# Shaping a minibinder against the toxin RelE

The binder covers a mixed surface on the addiction module toxin RelE from unclassified Nitrosopumilales: one face of a helix, the strand and loop near the N-terminus, and a neighboring loop and strand from later in the chain. Nonpolar and charged side chains lie close together here.

Target sequence: MKDWIPDRRPTFSKQFGNLDSKTQKRVKDAVLELLTSENPARLGEYKQDMRIFAYNIGKKYRILYNVNWNDNTIEFLRVCDHKSVYSKD

Starting minibinder, 90 residues: NFMRERLRRLSREELELLERVVRHMRGEGSGSEAPGYAREPGASRIVDAHFELWSRFVAEMKRERPELSKRELIRLFLRELLREVRRVLQ

Computed backbone of the complex, before any changes:
């Protein structure tokens, strides 16, 4: 049983709001997949240098997130295109 | 009450999907429930409802029961959400 707590950072919410409606739907679908997963860390790629996970949304965007196993929380940090992932925002 | 009012904005199909998702998150779903919830019609609308209700629930419970841990809050939330979804489906 994994009753994941969703925690959206303000940056995630702002970036999400700037996406077009089709991309927003894809992001919401990915969020649901992560929240219903037994192990959300396996759904994304771990970025060691950033210490975060990245879930690909098509070829252009990715969700940056962390899994806090102590708090049973998925922290949704950012949703941005692949070029801006390494720009720290 | 706020859960019930918000849940009434969902269609019956969306409520049925939400019920299955919440049962899954609580560990009550059998292996027969497919993990393809994100591909179902209405998935984004139940995500909207889930986030909105969670935010309101947390805000209310921080005032009324500040001693509860995050784990206690999510378990209580999912239990209450499941109860209210079923009530609206009746």
């Amino acid at each position: 049983m994994k009753d994941w707590i969703p925690d959206r950072r303000p940056t995630f919410s702002k970036q999400f709001g700037n996406l077009d409606s089709k991309t927003q739907k894809r992001v919401k679908d990915a969020v649901l997949e992560l929240l219903t997963s037994e192990n959300p860390a396996r759904l994304g790629e771990y970025k060691q240098d950033m210490r975060i996970f990245a879930y690909n949304i098509g070829k252009k965007y990715r969700i940056l997130y962390n899994v806090n196993w102590n708090d049973n929380t998925i922290e949704f940090l950012r949703v941005c295109d692949h070029k801006s992932v390494y720009s720290k925002d | 009450n706020f859960m019930r009012e918000r849940l009434r904005r969902l269609s019956r199909e969306e409520l049925e999907l939400l019920e299955r998702v919440v049962r899954h998150m609580r560990g009550e779903g059998s292996g027969s429930e497919a993990p393809g919830y994100a591909r179902e019609p209405g998935a984004s609308r139940i995500v909207d409802a889930h986030f909105e209700l969670w935010s309101r629930f947390v805000a209310e419970m921080k005032r009324e029961r500040p001693e509860l841990s995050k784990r206690e809050l999510i378990r209580l939330f999912l239990r209450e959400l499941l109860r209210e979804v079923r009530r609206v489906l009746q």

Every structure and every effect on binding described here is computed, with nothing measured. Each design makes substitutions in the binder that ranks best so far, the incumbent, and is compared with it.

## Helix 3 and the loop before it

His50→Met, in binder helix 3, has a strongly negative predicted effect. The histidine has no consistent partner on the target, yet with methionine the model cannot place the binder reliably. No lost contact explains this.

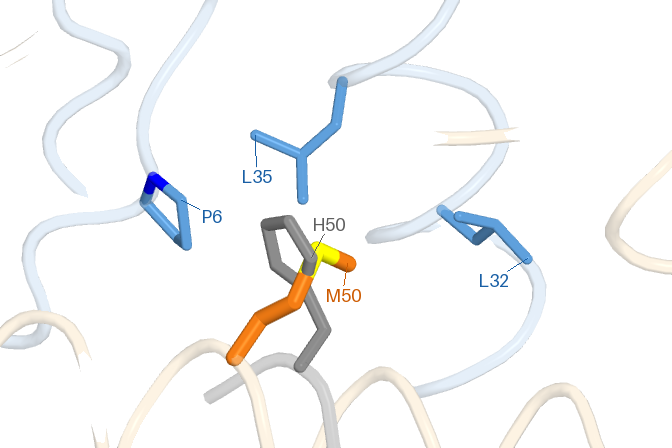
His50→Met with target Pro6, Leu32 and Leu35, showing the old side chain in gray, the new one in orange and target residues in blue. The close-ups each come from a single predicted structure, whose polar contacts are dashed; the discussion ignores those that don't recur across predictions.

Gly27→Asp, Ala38→Tyr, His50→Phe and Lys70→Tyr together rank far lower. Of the original residues, only loop residue Ala38 makes a firm contact, against target Asp29. A tyrosine may be too large there, but the complex has no dependable geometry, and any of the substitutions could be responsible.

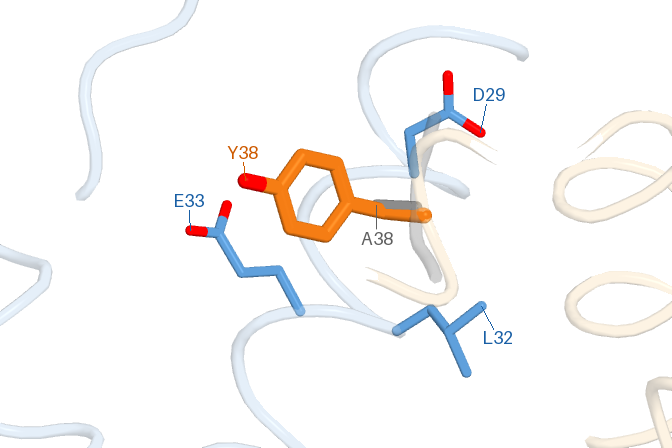
Ala38→Tyr with target Asp29, Leu32 and Glu33.

## Helix 4 and the target's N-terminal segment

Ile74→Ser leaves predicted affinity about the same. From binder helix 4, the isoleucine rests against target Asp3 and Ile5, while serine reaches only Ile5. A bulky nonpolar group therefore seems dispensable here. The starting design remains the incumbent.

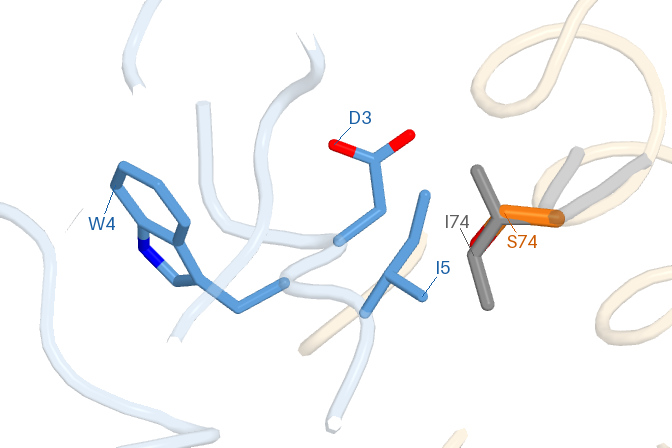
Ile74→Ser with target Asp3, Trp4 and Ile5.

The combination of Arg26→Phe, Gly27→Ser, Ile74→Met and Arg75→Gln is computed to be highly unfavorable. No trustworthy binding arrangement emerges. Neutral glutamine cannot keep the salt bridge from Arg75 to target Asp3, a possible cost that cannot be separated from the methionine or the loop changes.

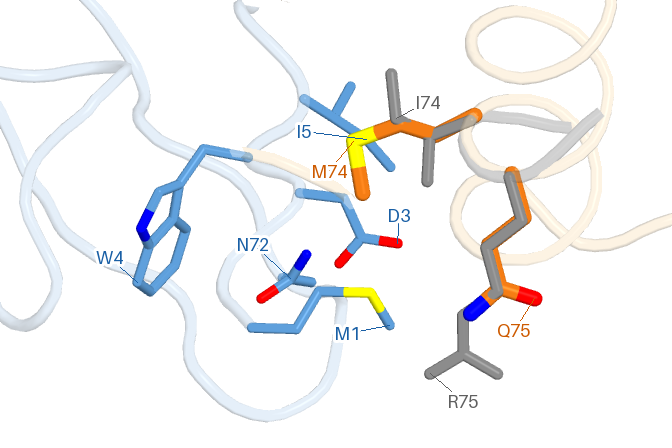
Ile74→Met and Arg75→Gln, overlaid on the earlier pose, with target Asp3, Trp4 and Ile5.

With His24→Pro, Ala43→Ser, Ser55→Asp and Ile74→Ala, predicted affinity is higher. In helix 3, Ser55 only grazes target Arg8, whereas Asp55 lies against it and forms a salt bridge, pairing opposite charges. Pro24 gives up the histidine's contact with target Thr36, including a hydrogen bond to its backbone. Ala74 only brushes target Ile5 and Asp71, and position 43 stays marginal.

The whole binder also shifts. Its Val21 gains contact with target Thr36 and its Val22 with target Asp3, while Ser44 exchanges packing for a hydrogen bond to target Lys28. Binder Trp54 leaves target Pro6, and the Arg75 salt bridge disappears. The new charge pair is a plausible contributor, although this comparison isolates nothing. All four substitutions pass into the new incumbent.

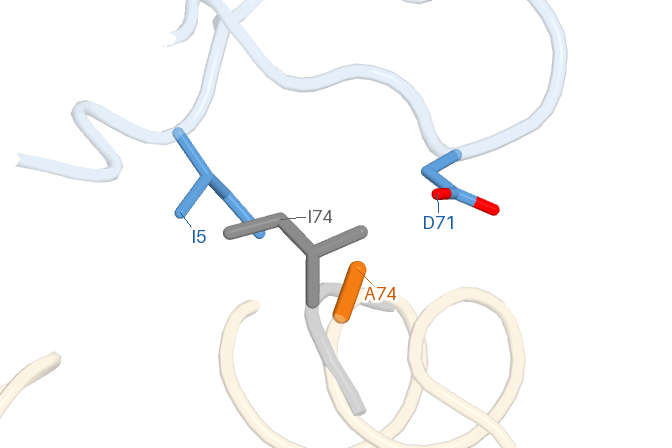
Ile74→Ala with target Ile5 and Asp71, the old binder overlaid on the new pose.

## The middle of helix 3 and its surroundings

A design carrying Ala38→Asp, Phe51→Gln, Asp55→Trp and Arg71→Tyr is much less likely to bind, by the model. In the incumbent, Phe51 nestles among target Pro6, Arg8, Phe12, Val31 and Phe76, a largely nonpolar patch that glutamine probably fills poorly. Trp55 also removes the charge facing target Arg8, and Asp38 would put an acid beside target Asp29. Any of these could explain why the binder's placement becomes uncertain.

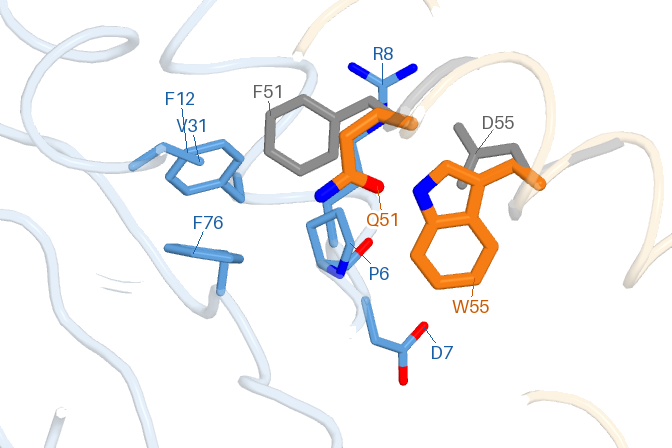
Phe51→Gln and Asp55→Trp, overlaid on the earlier pose, with target Pro6, Arg8, Phe12, Val31 and Phe76.

The predicted effect of Leu73→Val is neutral. Neither side chain engages the target from this helix 4 position, and binder Val22 loses its contact with target Asp3 at no evident cost. The incumbent keeps leucine.

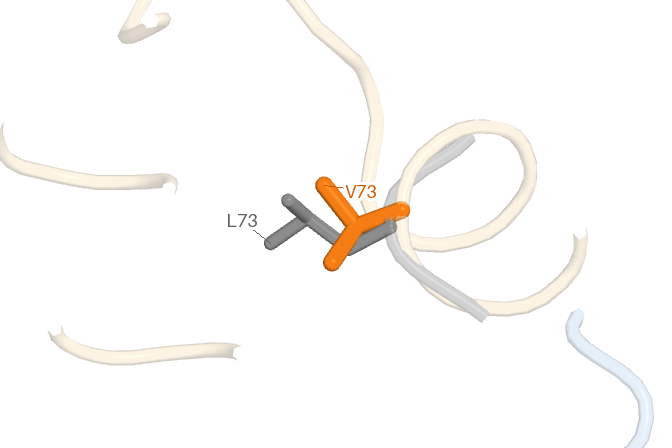
Leu73→Val, with no target residue near enough to draw.

Val22→Thr, Ser44→Thr, His50→Tyr and Arg71→Met lower predicted affinity sharply. The incumbent's Ser44 hydrogen-bonds to target Lys28, and since the shift its His50 touches target Pro6 and hydrogen-bonds to target Asp3. Larger side chains may disturb these interactions, but there is no reliable complex in which to check.

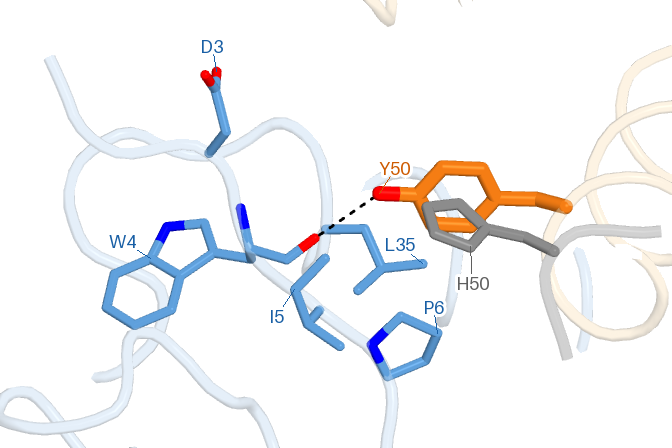
His50→Tyr with target Asp3, Pro6 and Leu35.

On its own, Arg23→Ala ranks far lower. Neither residue makes a lasting contact from this binder loop, and binder Ser43 even gains a hydrogen bond to target Asp29. The contacts do not account for the drop.

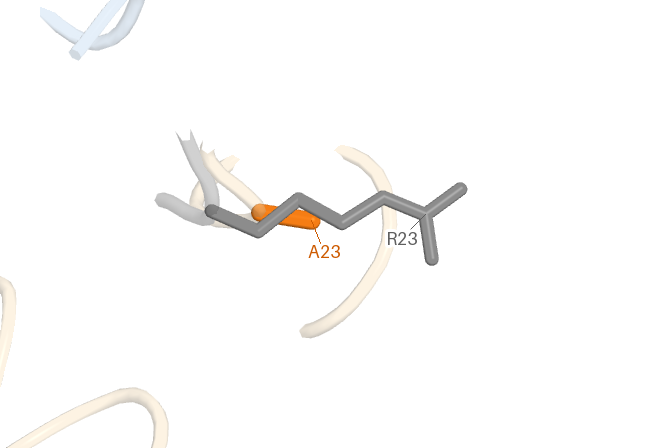
Arg23→Ala, with no target residue within drawing range.

Ala74→Lys is computed to be strongly unfavorable. Alanine sits just within reach of target Ile5 and Asp71, and with lysine the model finds no convincing fit. Since both isoleucine and serine are tolerated before the shift, the trouble may be lysine's charge or its length in the shifted arrangement.

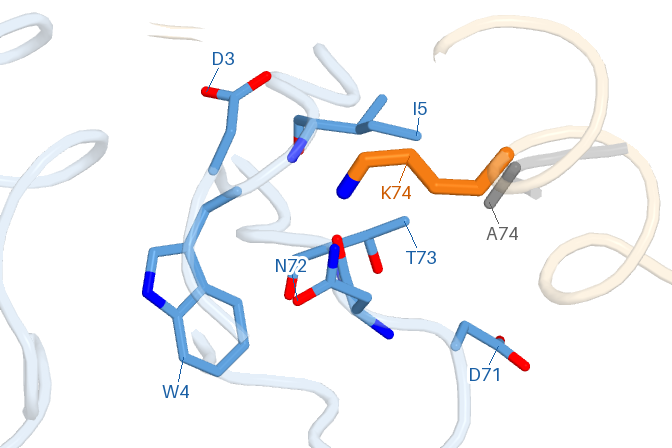
Ala74→Lys, overlaid on the earlier pose, with target Asp3, Ile5 and Asp71.

For Asp55→Ser, the predicted effect is large and negative. Restoring the starting residue removes the salt bridge to target Arg8, and the binder no longer has a well-defined position. This single substitution suggests that the incumbent depends on the charge pair, although the starting design docks without it.

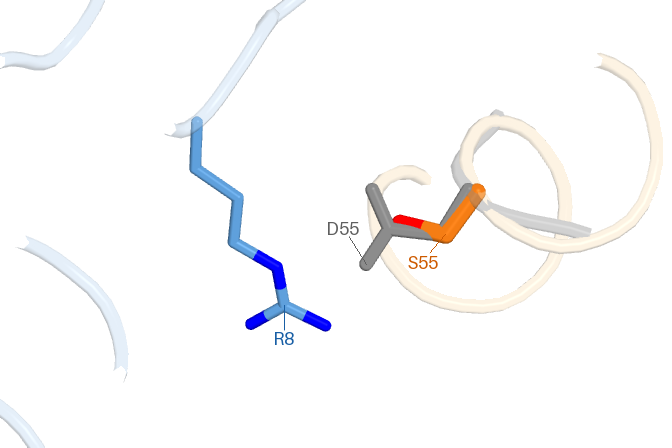
Asp55→Ser, overlaid on the earlier pose, with target Arg8.

His50→Met, now made in the shifted incumbent, ranks higher. Methionine gives up the hydrogen bond to target Asp3 but stays against target Pro6, whose ring plausibly suits a flexible nonpolar neighbor. Elsewhere, binder Arg71 gains a backbone hydrogen bond with target Asp71, and target Asp3 loses binder Val22 but gains binder Leu78.

Met50 is carried forward in the new incumbent. The same substitution is computed to be very unfavorable in the starting design, so its value depends on context, perhaps because the shift brings position 50 into the interface.

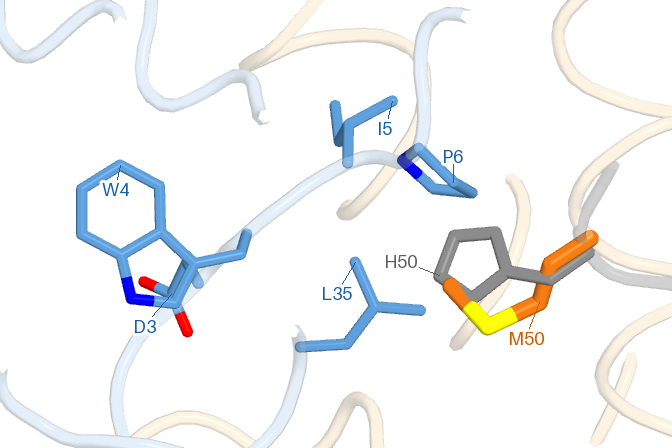
His50→Met with target Asp3, Pro6 and Leu35.

Predicted affinity is far lower with Arg23→Ile, Ser44→Ile, Phe51→Tyr and Arg71→Gln. Tyrosine would bring a hydroxyl toward target Phe12, Val31 and Phe76, and Ile44 has no hydroxyl to offer target Lys28. Binder Arg23, already sensitive to replacement, is lost too. The modelled complex is too uncertain to distinguish these possibilities.

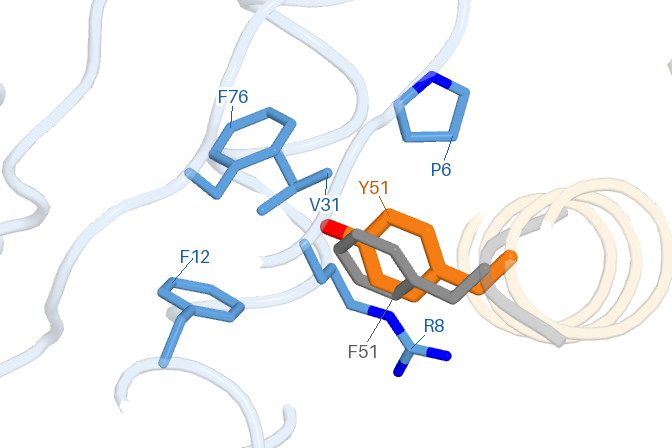
Phe51→Tyr with target Pro6, Arg8, Phe12, Val31 and Phe76.

## The target helix and the periphery

Val21→Ala, Gly31→Asp, Ala34→Pro and Ala38→Leu make the design much less likely to bind, by the model. Val21, in binder helix 2, lies against target Leu32 and Thr36, whereas alanine merely skims target Asp3. Position 38 leaves target Asp29 as its leucine takes over the valine's former partners, apparently without rescuing the design. Loop positions 31 and 34 remain out of steady contact.

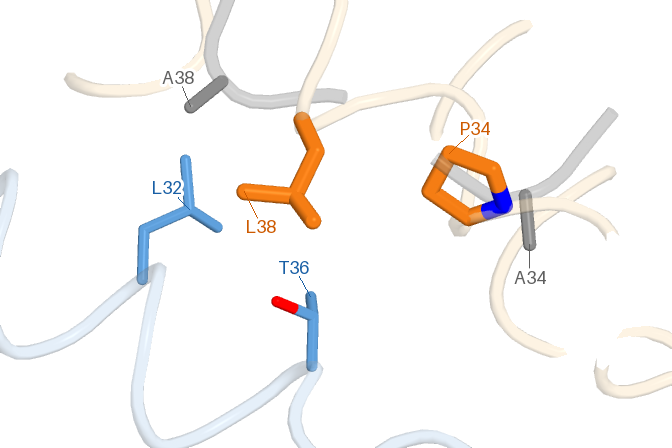
Ala38→Leu and Ala34→Pro with target Leu32 and Thr36, the old binder overlaid on the new pose.

Glu64→Arg ranks about level with the incumbent and is not retained. Neither residue engages the target from this part of helix 3, which probably explains why even a charge reversal matters little.

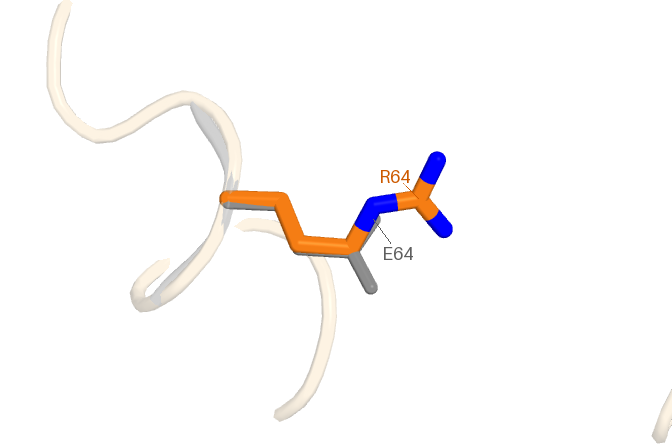
Glu64→Arg, with no target residue close enough to show.

Together, Arg12→Lys, Pro24→Arg, Gly36→Ala and Leu73→Met have a strongly negative predicted effect. Only Arg24 meets the target, lying against its Thr36 and hydrogen-bonding to that backbone, as the original histidine does. Binder Met25 gains contact with target Leu35, and binder Arg71 with target Asp71 and Asn72. However, binder Val21, Val47 and Met50 separate from target Thr36, Val31 and Pro6, respectively. The lost packing may outweigh the gains.

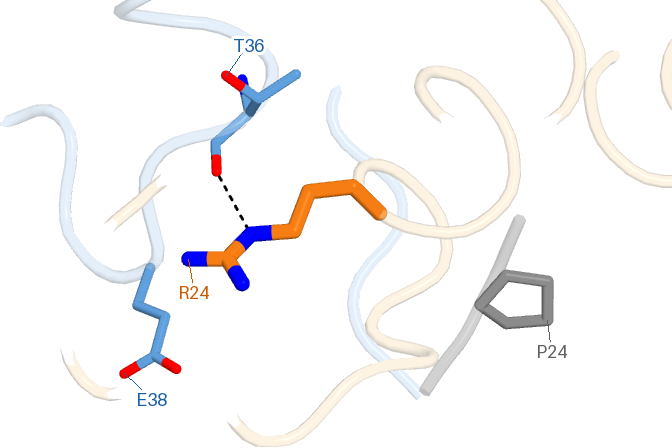
Pro24→Arg with target Thr36 and Glu38, the old binder overlaid on the new pose.

The design with Ser43→Phe, Ser44→Val, Met50→Phe and Arg71→Gln ranks far lower. Valine cannot reproduce the serine side chain's hydrogen bonding at target Lys28, and the new rings may crowd the face of helix 3. Binder Arg71 meets target Asp71 through a backbone hydrogen bond, which glutamine could in principle keep. Without a credible docked structure, the cause stays open.

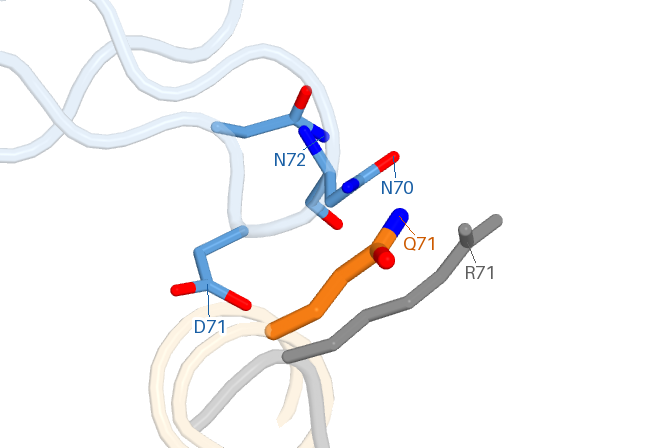
Arg71→Gln, overlaid on the earlier pose, with target Asn70, Asp71 and Asn72.

Ala38→Gly, Ser44→Thr, Val47→Ala and Glu52→Asp are computed to be very unfavorable as a set. Binder Val47 fits against target Lys28, Val31 and Leu32, and Ala38 against target Asp29, while Glu52 hardly reaches target Arg8. Trimming the first two probably thins the packing along the target helix, though the model cannot settle where this variant sits.

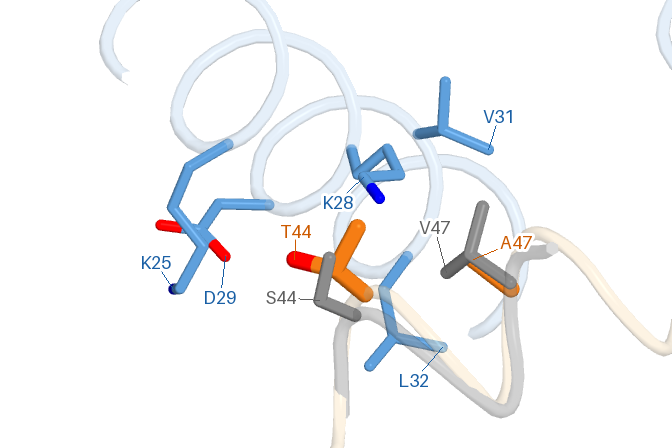
Val47→Ala and Ser44→Thr, overlaid on the earlier pose, with target Lys28, Val31 and Leu32.

Arg23→Lys, Ala38→Pro, Asp48→Glu and Leu78→Lys give much lower predicted affinity. Glu48 keeps the salt bridge to target Lys28 but loses the close packing, and position 38 moves from target Asp29 to Glu33. Lys78 still contacts target Asp3 and Ile5, adding a hydrogen bond to the Asp3 backbone. Meanwhile, binder Lys70 loses its salt bridge to target Glu75, and binder Arg71 its hydrogen bond to target Asp71. These losses may explain the result, but no single substitution can be blamed.

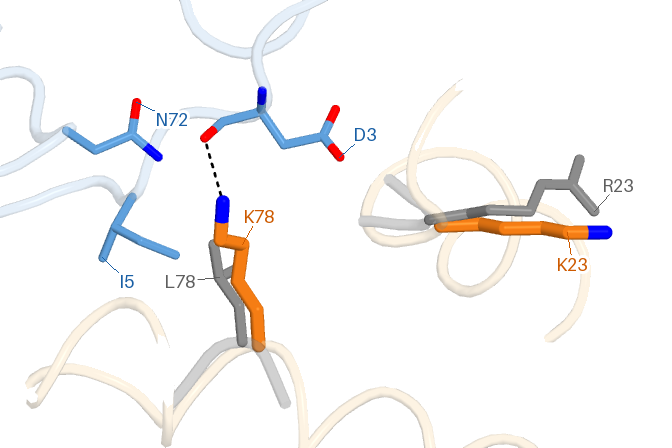
Leu78→Lys and Arg23→Lys with target Asp3, Ile5 and Asn72.

## The interface as a whole

The best design carries His24→Pro, Ala43→Ser, His50→Met, Ser55→Asp and Ile74→Ala. It ranks far higher than the start, and its interface is predicted with confidence.

Best sequence: NFMRERLRRLSREELELLERVVRPMRGEGSGSEAPGYAREPGSSRIVDAMFELWDRFVAEMKRERPELSKRELARLFLRELLREVRRVLQ

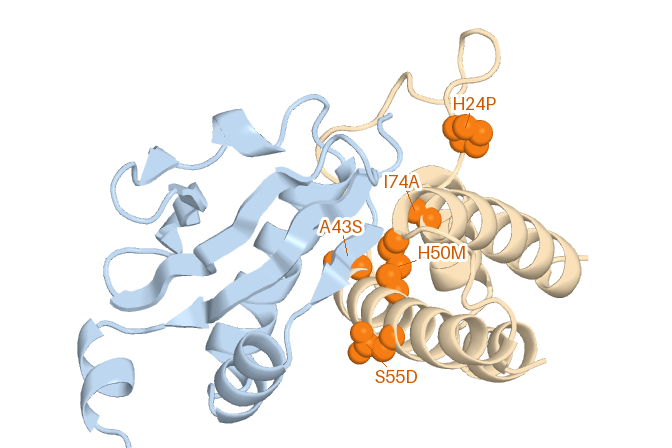
The final complex, with the target in pale blue, the binder in pale orange and side chains that differ from the start as orange spheres.

The predictions favor a nonpolar face on binder helix 3: Phe51 in the patch around target Phe12, Val31 and Phe76, Val47 against the target helix, Trp54 on target Ile5 and Asp7, and, in the shifted arrangement, Met50 on target Pro6. Binder Val21 and Tyr37 cover target Leu32 and Thr36, while binder Phe77 and Leu78 cover target Ile5.

Around that face, they favor matched polar partners. The clearest case is an acid at binder position 55 opposite target Arg8. Binder Ser44 and Asp48 meet target Lys28, and binder Lys70 pairs with target Asp7 and Glu75, despite lying near target Arg9. A small residue suffices at position 74.

They disfavor lysine at binder position 74, a return to serine at 55 and, for reasons the contacts leave unclear, alanine at 23. On the weaker evidence of combined substitutions, they also argue against adding polarity at 51, enlarging Ser44, or shrinking Val21 and Val47.